Scientist: The target is bacterial FtsE, an ATP-binding protein involved in cell division. Its sequence is: MLEVSGVDKSFHLPDTGRVMVLNQVGFSLEAGTTLSITGHSGSGKTTLLSLIAGLDIPDAGEIRVNGIDICTLNEAELTRYRAASISMIFQSFHLMPHLTAAENISLPLEILRQDRIHERTQSLLEQVGLTHRARHLPGQLSGGECQRVAIARALIVEPALILADEPTGNLDTDTGKKVADLLFNLVETRRKTLVVVTHNQDLAARCRETKILSRGILA

The starting design is a 65-residue minibinder: MTEEEKEELILFKKFMLMVEEMEKNKNNPSYMYIYTDFAKWGVESFKNFPELKEELGKALEEVLQ

Backbone model:
């Protein structure tokens, strides 16, 4: 379960001064459900996602994941939270260009020294429909194939919470729909919790819950 | 050489390439989010080759400044 309570966030900009980006944002999300957060560019969607991801600290309020207020974690605990409790999927695929599709997917397991790496990697390749591309480098993959690799990489560590920032935003409509179908199928069959920030209404409609962020206020 | 030691040498090459790519993208916050923790954990996971661990750690510090 994700609980966000009374979250404020401001930034200081050189030419503008203090800019309030989030203003008393609050919501809760049950485990195993999906939430979309929509809104215009500059509404604070990415800032909110970054706070939940443990990349930054809110100016006020709490963010609880599975009963733990991540705002109270020290750096070592935050590092564990980001590695074990959540995974991120971004609009830009951020694949390692010198690693094959299989190597990109397996990298988190190799770092964490987990077992059955080859078996688990091959299973994810099959689930994302890329078994035939396992040895290809990202430069040899389409944008849709790159995002399927990124989705597999995010899922292979079996996170409790998946955060997606415009996960189809670099894809054409037809390719984006297929990638979204894959993402939601994998999330739902694994009963994972998903938060998607997006301006794409068709993608947002795939989530069980939708909220709108406008000028730092979530509705 | 043990299997663990062989695996660490292979992983060292992958980590150095990862840190080099992070340097090229150090001003991209979403990119750095994905890889900063992986790189830090990777450095700490090396047990058998302290010189390689130190080299990787120094390279990572330069990227993160």
């Amino acid at each position: 379960m994700l609980e966000v309570s009374g979250v404020d966030k401001s930034f200081h900009l050189p030419d503008t001064g203090r800019v309030m980006v989030l203003n008393q944002v609050g919501f809760s999300l049950e485990a195993g459900t999906t939430l979309s957060i929509t809104g215009h560019s500059g509404s604070g969607k990415t800032t909110l996602l970054s706070l939940i991801a443990g990349l930054d600290i809110p100016d006020a309020g709490e963010i609880r994941v599975n009963g733990i207020d991540i705002c109270t974690l020290n750096e070592a605990e935050l590092t564990r939270y980001r590695a074990a409790s959540i995974s991120m999927i971004f609009q830009s695929f951020h694949l390692m260009p010198h690693l094959t599709a299989a190597e990109n997917i397996s990298l988190p397991l190799e770092i964490l020294r987990q077992d059955r790496i080859h078996e688990r990697t091959q299973s994810l390749l099959e689930q994302v429909g890329l078994t035939h591309r396992a040895r290809h480098l990202p430069g040899q993959l389409s944008g849709g194939e790159c995002q399927r690799v990124a989705i597999a990489r995010a899922l292979i560590v079996e996170p409790a919470l998946i955060l997606a920032d415009e996960p189809t935003g670099n894809l054409d409509t037809d390719t984006g729909k297929k990638v979204a179908d894959l993402l939601f199928n994998l999330v739902e069959t694994r009963r994972k919790t998903l938060v998607v920030v997006t301006h794409n209404q068709d993608l947002a409609a795939r989530c069980r819950e939708t909220k709108i962020l406008s000028r730092g206020i979530l509705a | 050489m043990t299997e663990e030691e062989k695996e660490e040498l292979i992983l060292f090459k992958k980590f150095m390439l990862m840190v080099e790519e992070m340097e090229k993208n150090k001003n991209n916050p979403s990119y750095m989010y994905i890889y900063t923790d992986f790189a830090k954990w990777g450095v700490e996971s090396f047990k058998n080759f302290p010189e390689l661990k130190e080299e990787l750690g120094k390279a990572l510090e330069e990227v993160l400044q």

What does the site look like?

Colleague: On the target, it runs from Phe90 on a strand, through a loop carrying His94 and Met96, to a helix bearing Leu107, Glu110 and Ile111. Arg82, Arg113 and Arg153 add positive charges. The binder faces this surface with its first two helices. Every structure and every effect on binding here is computed, not measured.

Scientist: Let's compare each variant with the best design so far, the parent sequence. Is there any binding benefit from Y31I?

Colleague: None, it's a predicted liability. Tyr31, on the binder's second helix, rests against target His94 and Met96. The isoleucine variant has no reliable placement, so its contacts are unknown. A short, branched side chain may cover that loop less well than a flat ring.

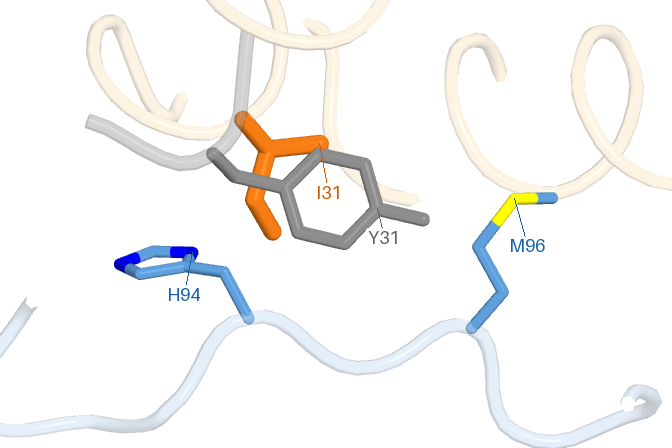
Y31I beside target His94 and Met96, with the old side chain in gray, the new one in orange and target residues in blue. Each close-up shows one of several predicted models, with close polar atoms joined by dashes; a bond that most other predictions lack is treated as absent in the text.

Scientist: Tighter or looser binding after G42D?

Colleague: Looser, by prediction. Gly42, further along the second helix, only grazes target Ile111. With aspartate the binder's position is uncertain, but a carboxylate would plausibly be costly beside that hydrophobic side chain.

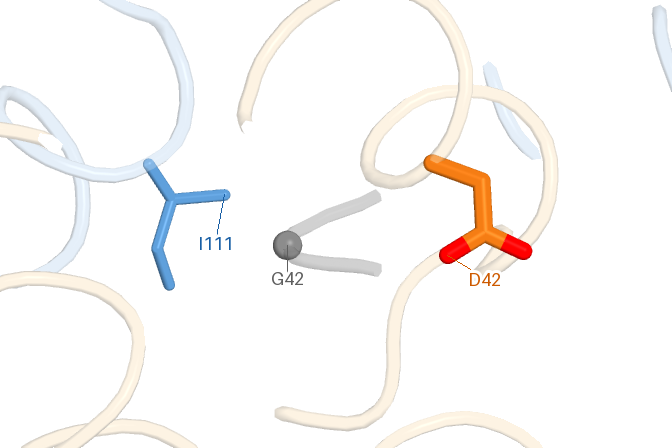
G42D near target Ile111, with the variant laid onto the earlier design's pose.

Scientist: Does F15W weaken or strengthen the association?

Colleague: It's predicted to do neither. Phe15, on the binder's first helix, leans on target Ile111, and tryptophan does the same. The larger ring finds no new partner, and phenylalanine stays.

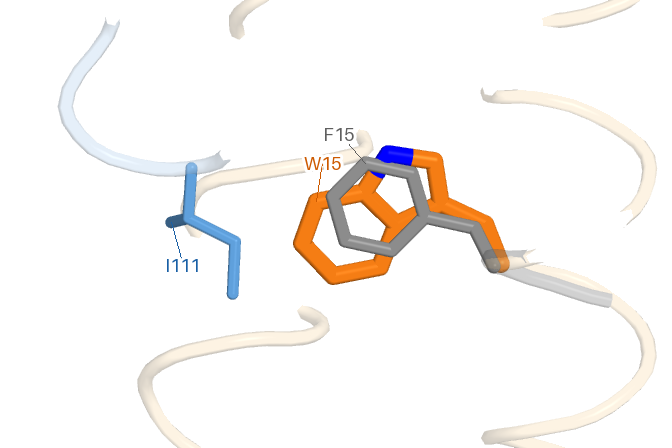
F15W beside target Ile111.

Scientist: Is Y31N predicted to improve on the parent sequence?

Colleague: No, it's a step backward. The ring that lay against target His94 and Met96 gives way to a small polar amide, and no dependable pose emerges. Since both isoleucine and asparagine fall short, ring shape or size may matter here.

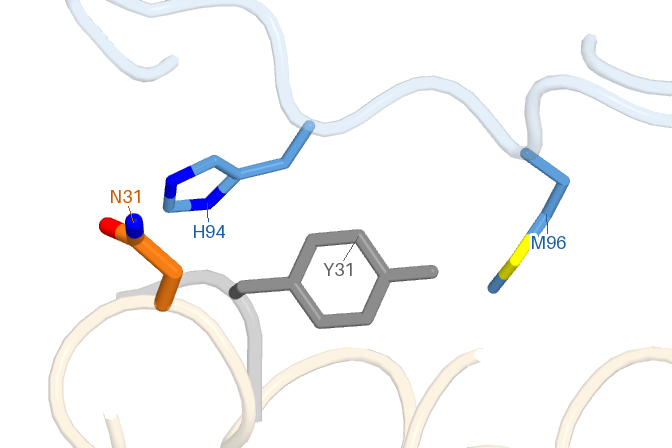
Y31N beside target His94 and Met96.

Scientist: Does binding gain anything from E8Y?

Colleague: No predicted benefit, and no harm. Glu8, on the binder's first helix, forms a salt bridge with target Arg113, while tyrosine lies against that arginine instead. One interaction may compensate for the other. The parent sequence is still the starting design.

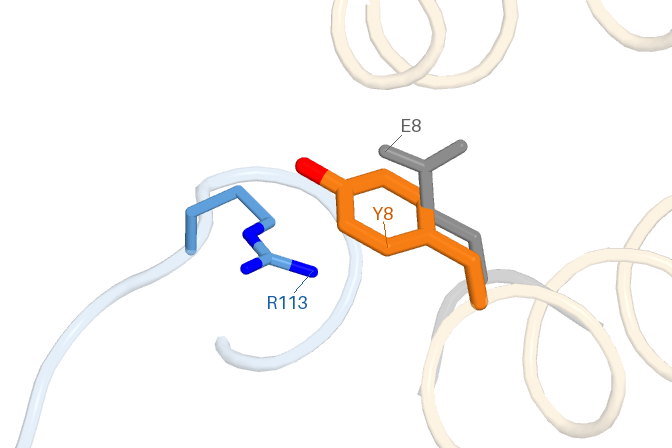
E8Y beside target Arg113.

Scientist: Tighter or looser with D37E and F38D together?

Colleague: Neither, really, in the prediction. On the binder's second helix, Glu37 keeps the salt bridge that aspartate makes with target Arg82, and hydrogen bonds to Thr79. Binder Phe38 touches target Pro108 and Ile111, whereas Asp38 reaches only Ile111, which binder Met18 now also meets. Gains and losses may cancel, and the pair isn't kept.

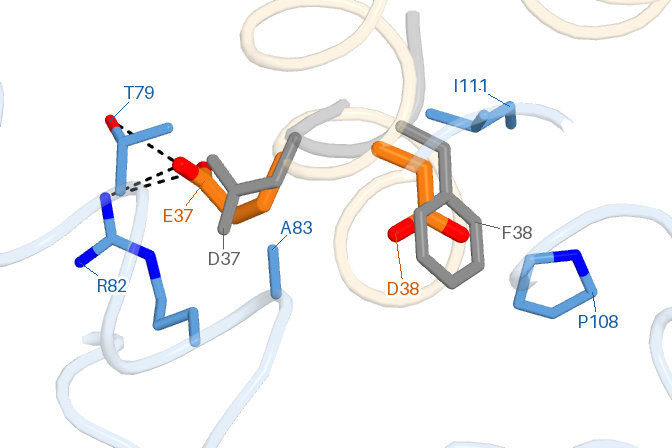
D37E and F38D with target Thr79, Arg82, Pro108 and Ile111.

Scientist: Does I10R strengthen or weaken the binder's hold?

Colleague: It strengthens the predicted hold. Ile10, on the first helix, has no consistent contact with the target, but arginine forms a salt bridge with target Glu110. Binder Met18 also settles against target Ile111. A long, positive side chain reaching an acidic partner is the likely explanation. I10R enters the parent sequence.

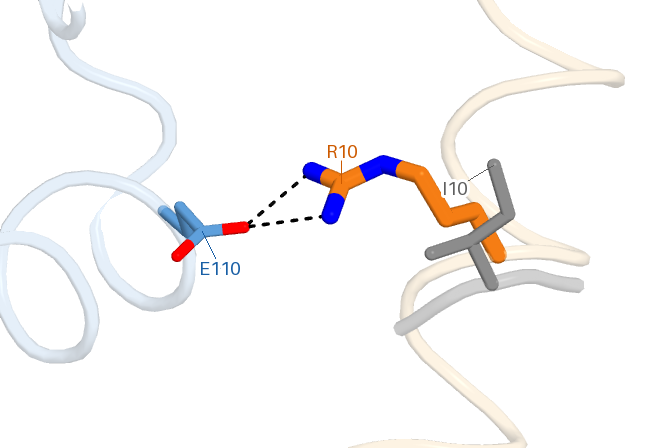
I10R beside target Glu110.

Scientist: Would Y31F be an improvement on that parent sequence?

Colleague: Yes, a predicted improvement, and it's carried forward. In this background binder Tyr31 touches only target His94. Phenylalanine touches both His94 and Met96, and makes a backbone hydrogen bond to His94. Elsewhere, binder Lys14 gains target Leu99, while binder Met18 leaves Ile111. Keeping the ring but dropping the hydroxyl may seat this residue better against the loop.

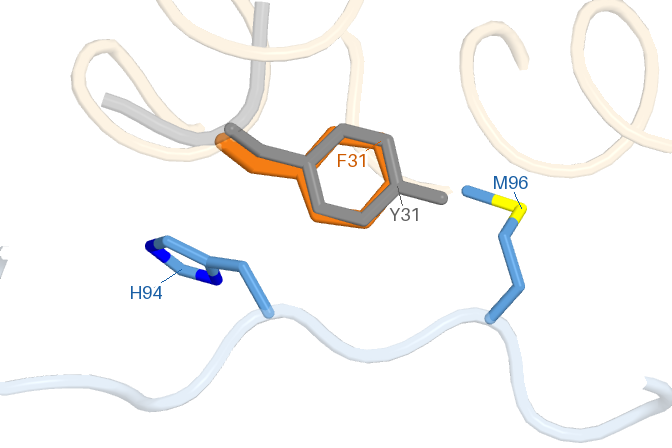
Y31F beside target His94 and Met96.

Scientist: Any benefit from S30M?

Colleague: None, it's a large predicted liability. Ser30, on the binder's second helix, sits against target Phe90 and hydrogen bonds to His94. Methionine touches both but loses that bond, and binder Phe31 loses its backbone bond to His94 too. The longer, nonpolar side chain probably disturbs a close polar fit.

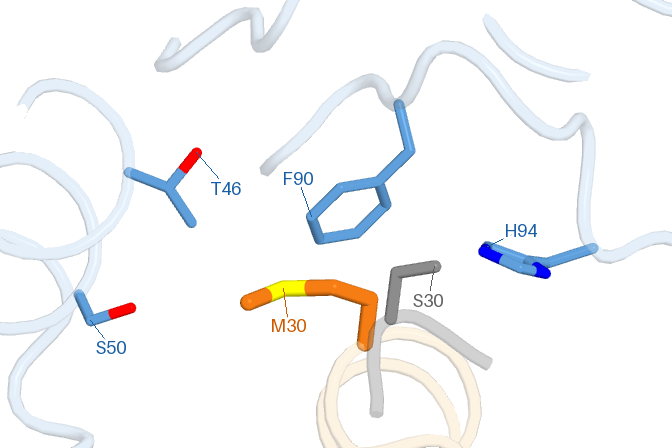
S30M with target Thr46, Ser50, Phe90 and His94.

Scientist: Is binding tighter or looser after K14R with E21D?

Colleague: Far looser, as modelled. Both lie on the binder's first helix. Lys14 touches target Leu99 and pairs with Glu110, and arginine keeps those while adding a salt bridge to Glu103. Asp21, like glutamate, meets target Met96 and Pro97, and it adds a hydrogen bond to His98. Binder Asp37 also picks up target Thr79. These contacts don't explain the drop, and neither replacement can be blamed alone.

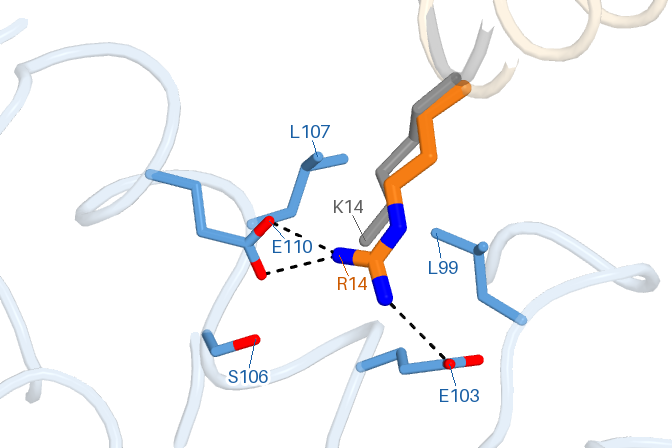
K14R with target Leu99, Glu103, Leu107 and Glu110.

Scientist: Does combining E8P and R10N weaken or strengthen the association?

Colleague: It's predicted to weaken it. Binder Glu8 only brushes target Arg113 in this parent sequence, while Arg10 pairs with target Glu110. Neither new residue keeps a stable contact. Binder Leu11 also leaves Arg113, although binder Glu7 no longer sits near the like-charged Glu110. The lost salt bridge could be responsible, as could proline's tendency to disrupt a helix.

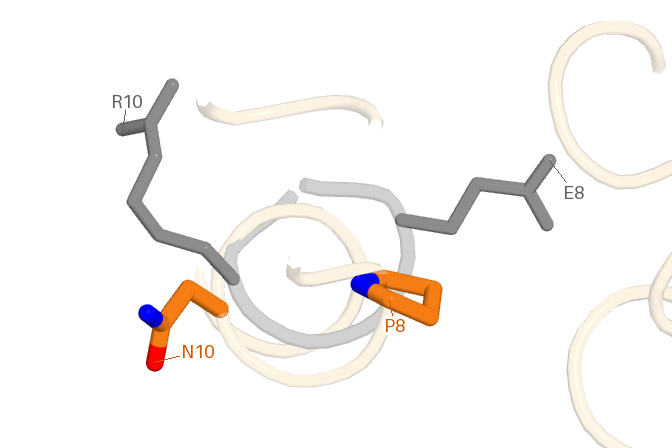
R10N and E8P, with the old binder laid onto the new pose and no target residue close enough to be drawn.

Scientist: Is G42A expected to improve on the parent sequence?

Colleague: Yes, by a wide margin. Where glycine hardly reaches target Ile111, alanine's methyl group rests against it. Binder Met18 regains Ile111, binder Trp41 meets target Arg82, and binder Ser45 adds a hydrogen bond to target Arg113. Alanine probably fills a small hydrophobic gap and steadies the helix, without the charge that aspartate brings. G42A joins I10R and Y31F.

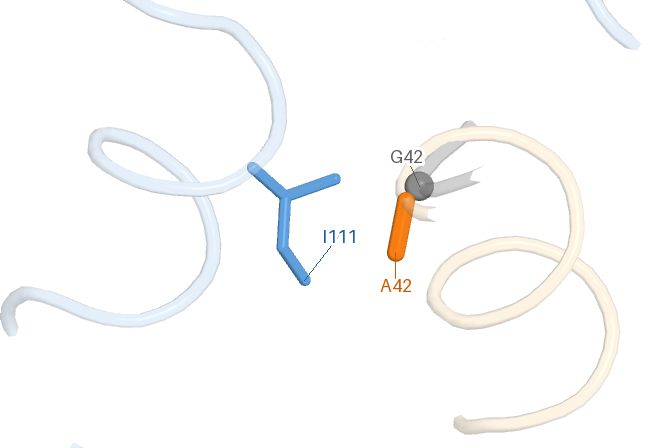
G42A beside target Ile111.

Scientist: Is there a binding benefit from F15Y with D37A?

Colleague: None, the pair is a predicted liability. Binder Tyr15 stays on target Ile111 and hydrogen bonds to the backbone of Glu110 and Ile111, but lacks phenylalanine's contact with Leu107. Binder Ala37 still touches target Arg82 but can't form aspartate's salt bridge, and binder Lys40 now sits near that same positive charge. Binder Leu11 also loses target Arg113. Poorer charge matching is a plausible cause, though the two replacements aren't separated.

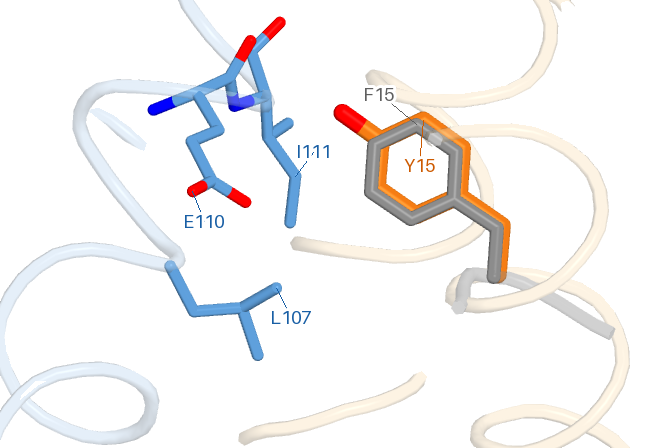
F15Y with target Leu107, Glu110 and Ile111.

Scientist: Tighter or looser after Y33A with F38D?

Colleague: Tighter, by prediction, so both enter the parent sequence. On the second helix, Tyr33 touches target Leu55 and Phe90, and alanine keeps only Phe90. Binder Phe38 touches target Leu107, Pro108 and Ile111, and aspartate keeps only Ile111. Meanwhile binder Glu8 and Lys14 gain salt bridges to target Arg113 and Glu103, respectively, and binder Trp41 trades target Arg82, Ile111 and Leu112 for Arg80.

Removing bulky rings may let the binder settle differently. Neither replacement gets sole credit, since F38D's earlier, neutral showing involves another partner and background.

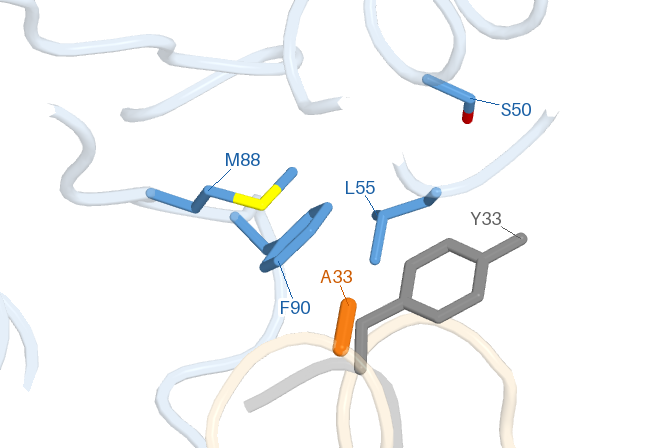
Y33A with target Leu55, Met88 and Phe90.

Scientist: Do M16I and D38Q together weaken or strengthen the association?

Colleague: They do neither, as computed. Position 16, on the binder's first helix, has no lasting target contact with either side chain. Binder Gln38 adds target Pro108 to aspartate's contact with Ile111, but binder Lys14 loses its bridge to Glu103 and binder Trp41 leaves Arg80. These shifts may offset each other, and the parent sequence stands.

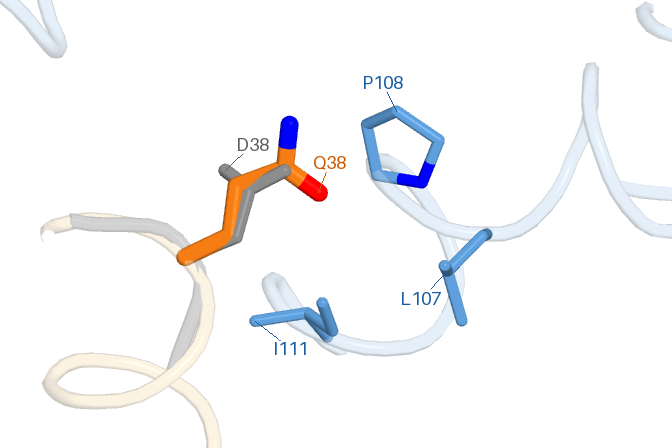
D38Q with target Leu107, Pro108 and Ile111.

Scientist: Is Y35D predicted to be an improvement?

Colleague: No, a long step backward. Tyr35, on the binder's second helix, lies against target His94 and Met96, and hydrogen bonds to the His94 backbone and to Arg153. The aspartate variant can't be placed with confidence. Its charge might seem to suit arginine, but it's probably too short to span those partners, and it has no ring to lay against the loop.

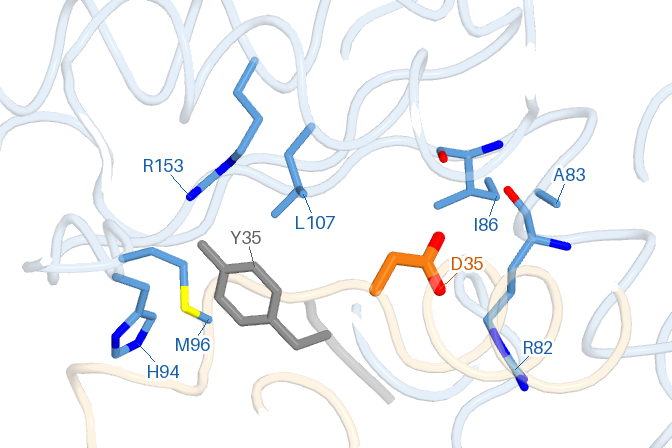
Y35D near target His94, Met96 and Arg153, with the variant laid onto the earlier design's pose.

Scientist: Which design comes out best overall?

Colleague: The one carrying I10R, Y31F, Y33A, F38D and G42A. It ranks far above the start, with a confidently predicted interface. Its sequence is: MTEEEKEELRLFKKFMLMVEEMEKNKNNPSFMAIYTDDAKWAVESFKNFPELKEELGKALEEVLQ

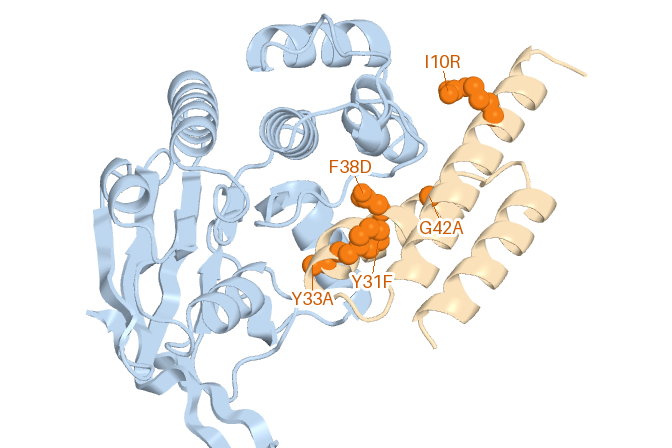
The whole final complex, with the target in pale blue, the binder in pale orange and the side chains that differ from the start as orange spheres.

Scientist: So what does this target want from a binder?

Colleague: The predictions favor a close fit around target Phe90, His94 and Met96. On the binder, that means a small hydrogen-bonding serine at 30, phenylalanine at 31, and tyrosine at 35, which also reaches target Arg153. They favor a small, nonpolar alanine at 42 against target Ile111, and arginine at 10 opposite target Glu110. Binder Lys14, Glu21 and Asp37 look worth keeping, as does alanine at 33 with aspartate at 38, though that evidence comes from paired replacements. Position 8 tolerates tyrosine, 15 tolerates tryptophan, and 38 doesn't appear to need a ring.

The predictions argue against losing the ring at 31 or 35, adding nonpolar bulk at 30, or putting an acid at 42, and less certainly against proline in the first helix. Extra contacts alone don't guarantee better predicted binding.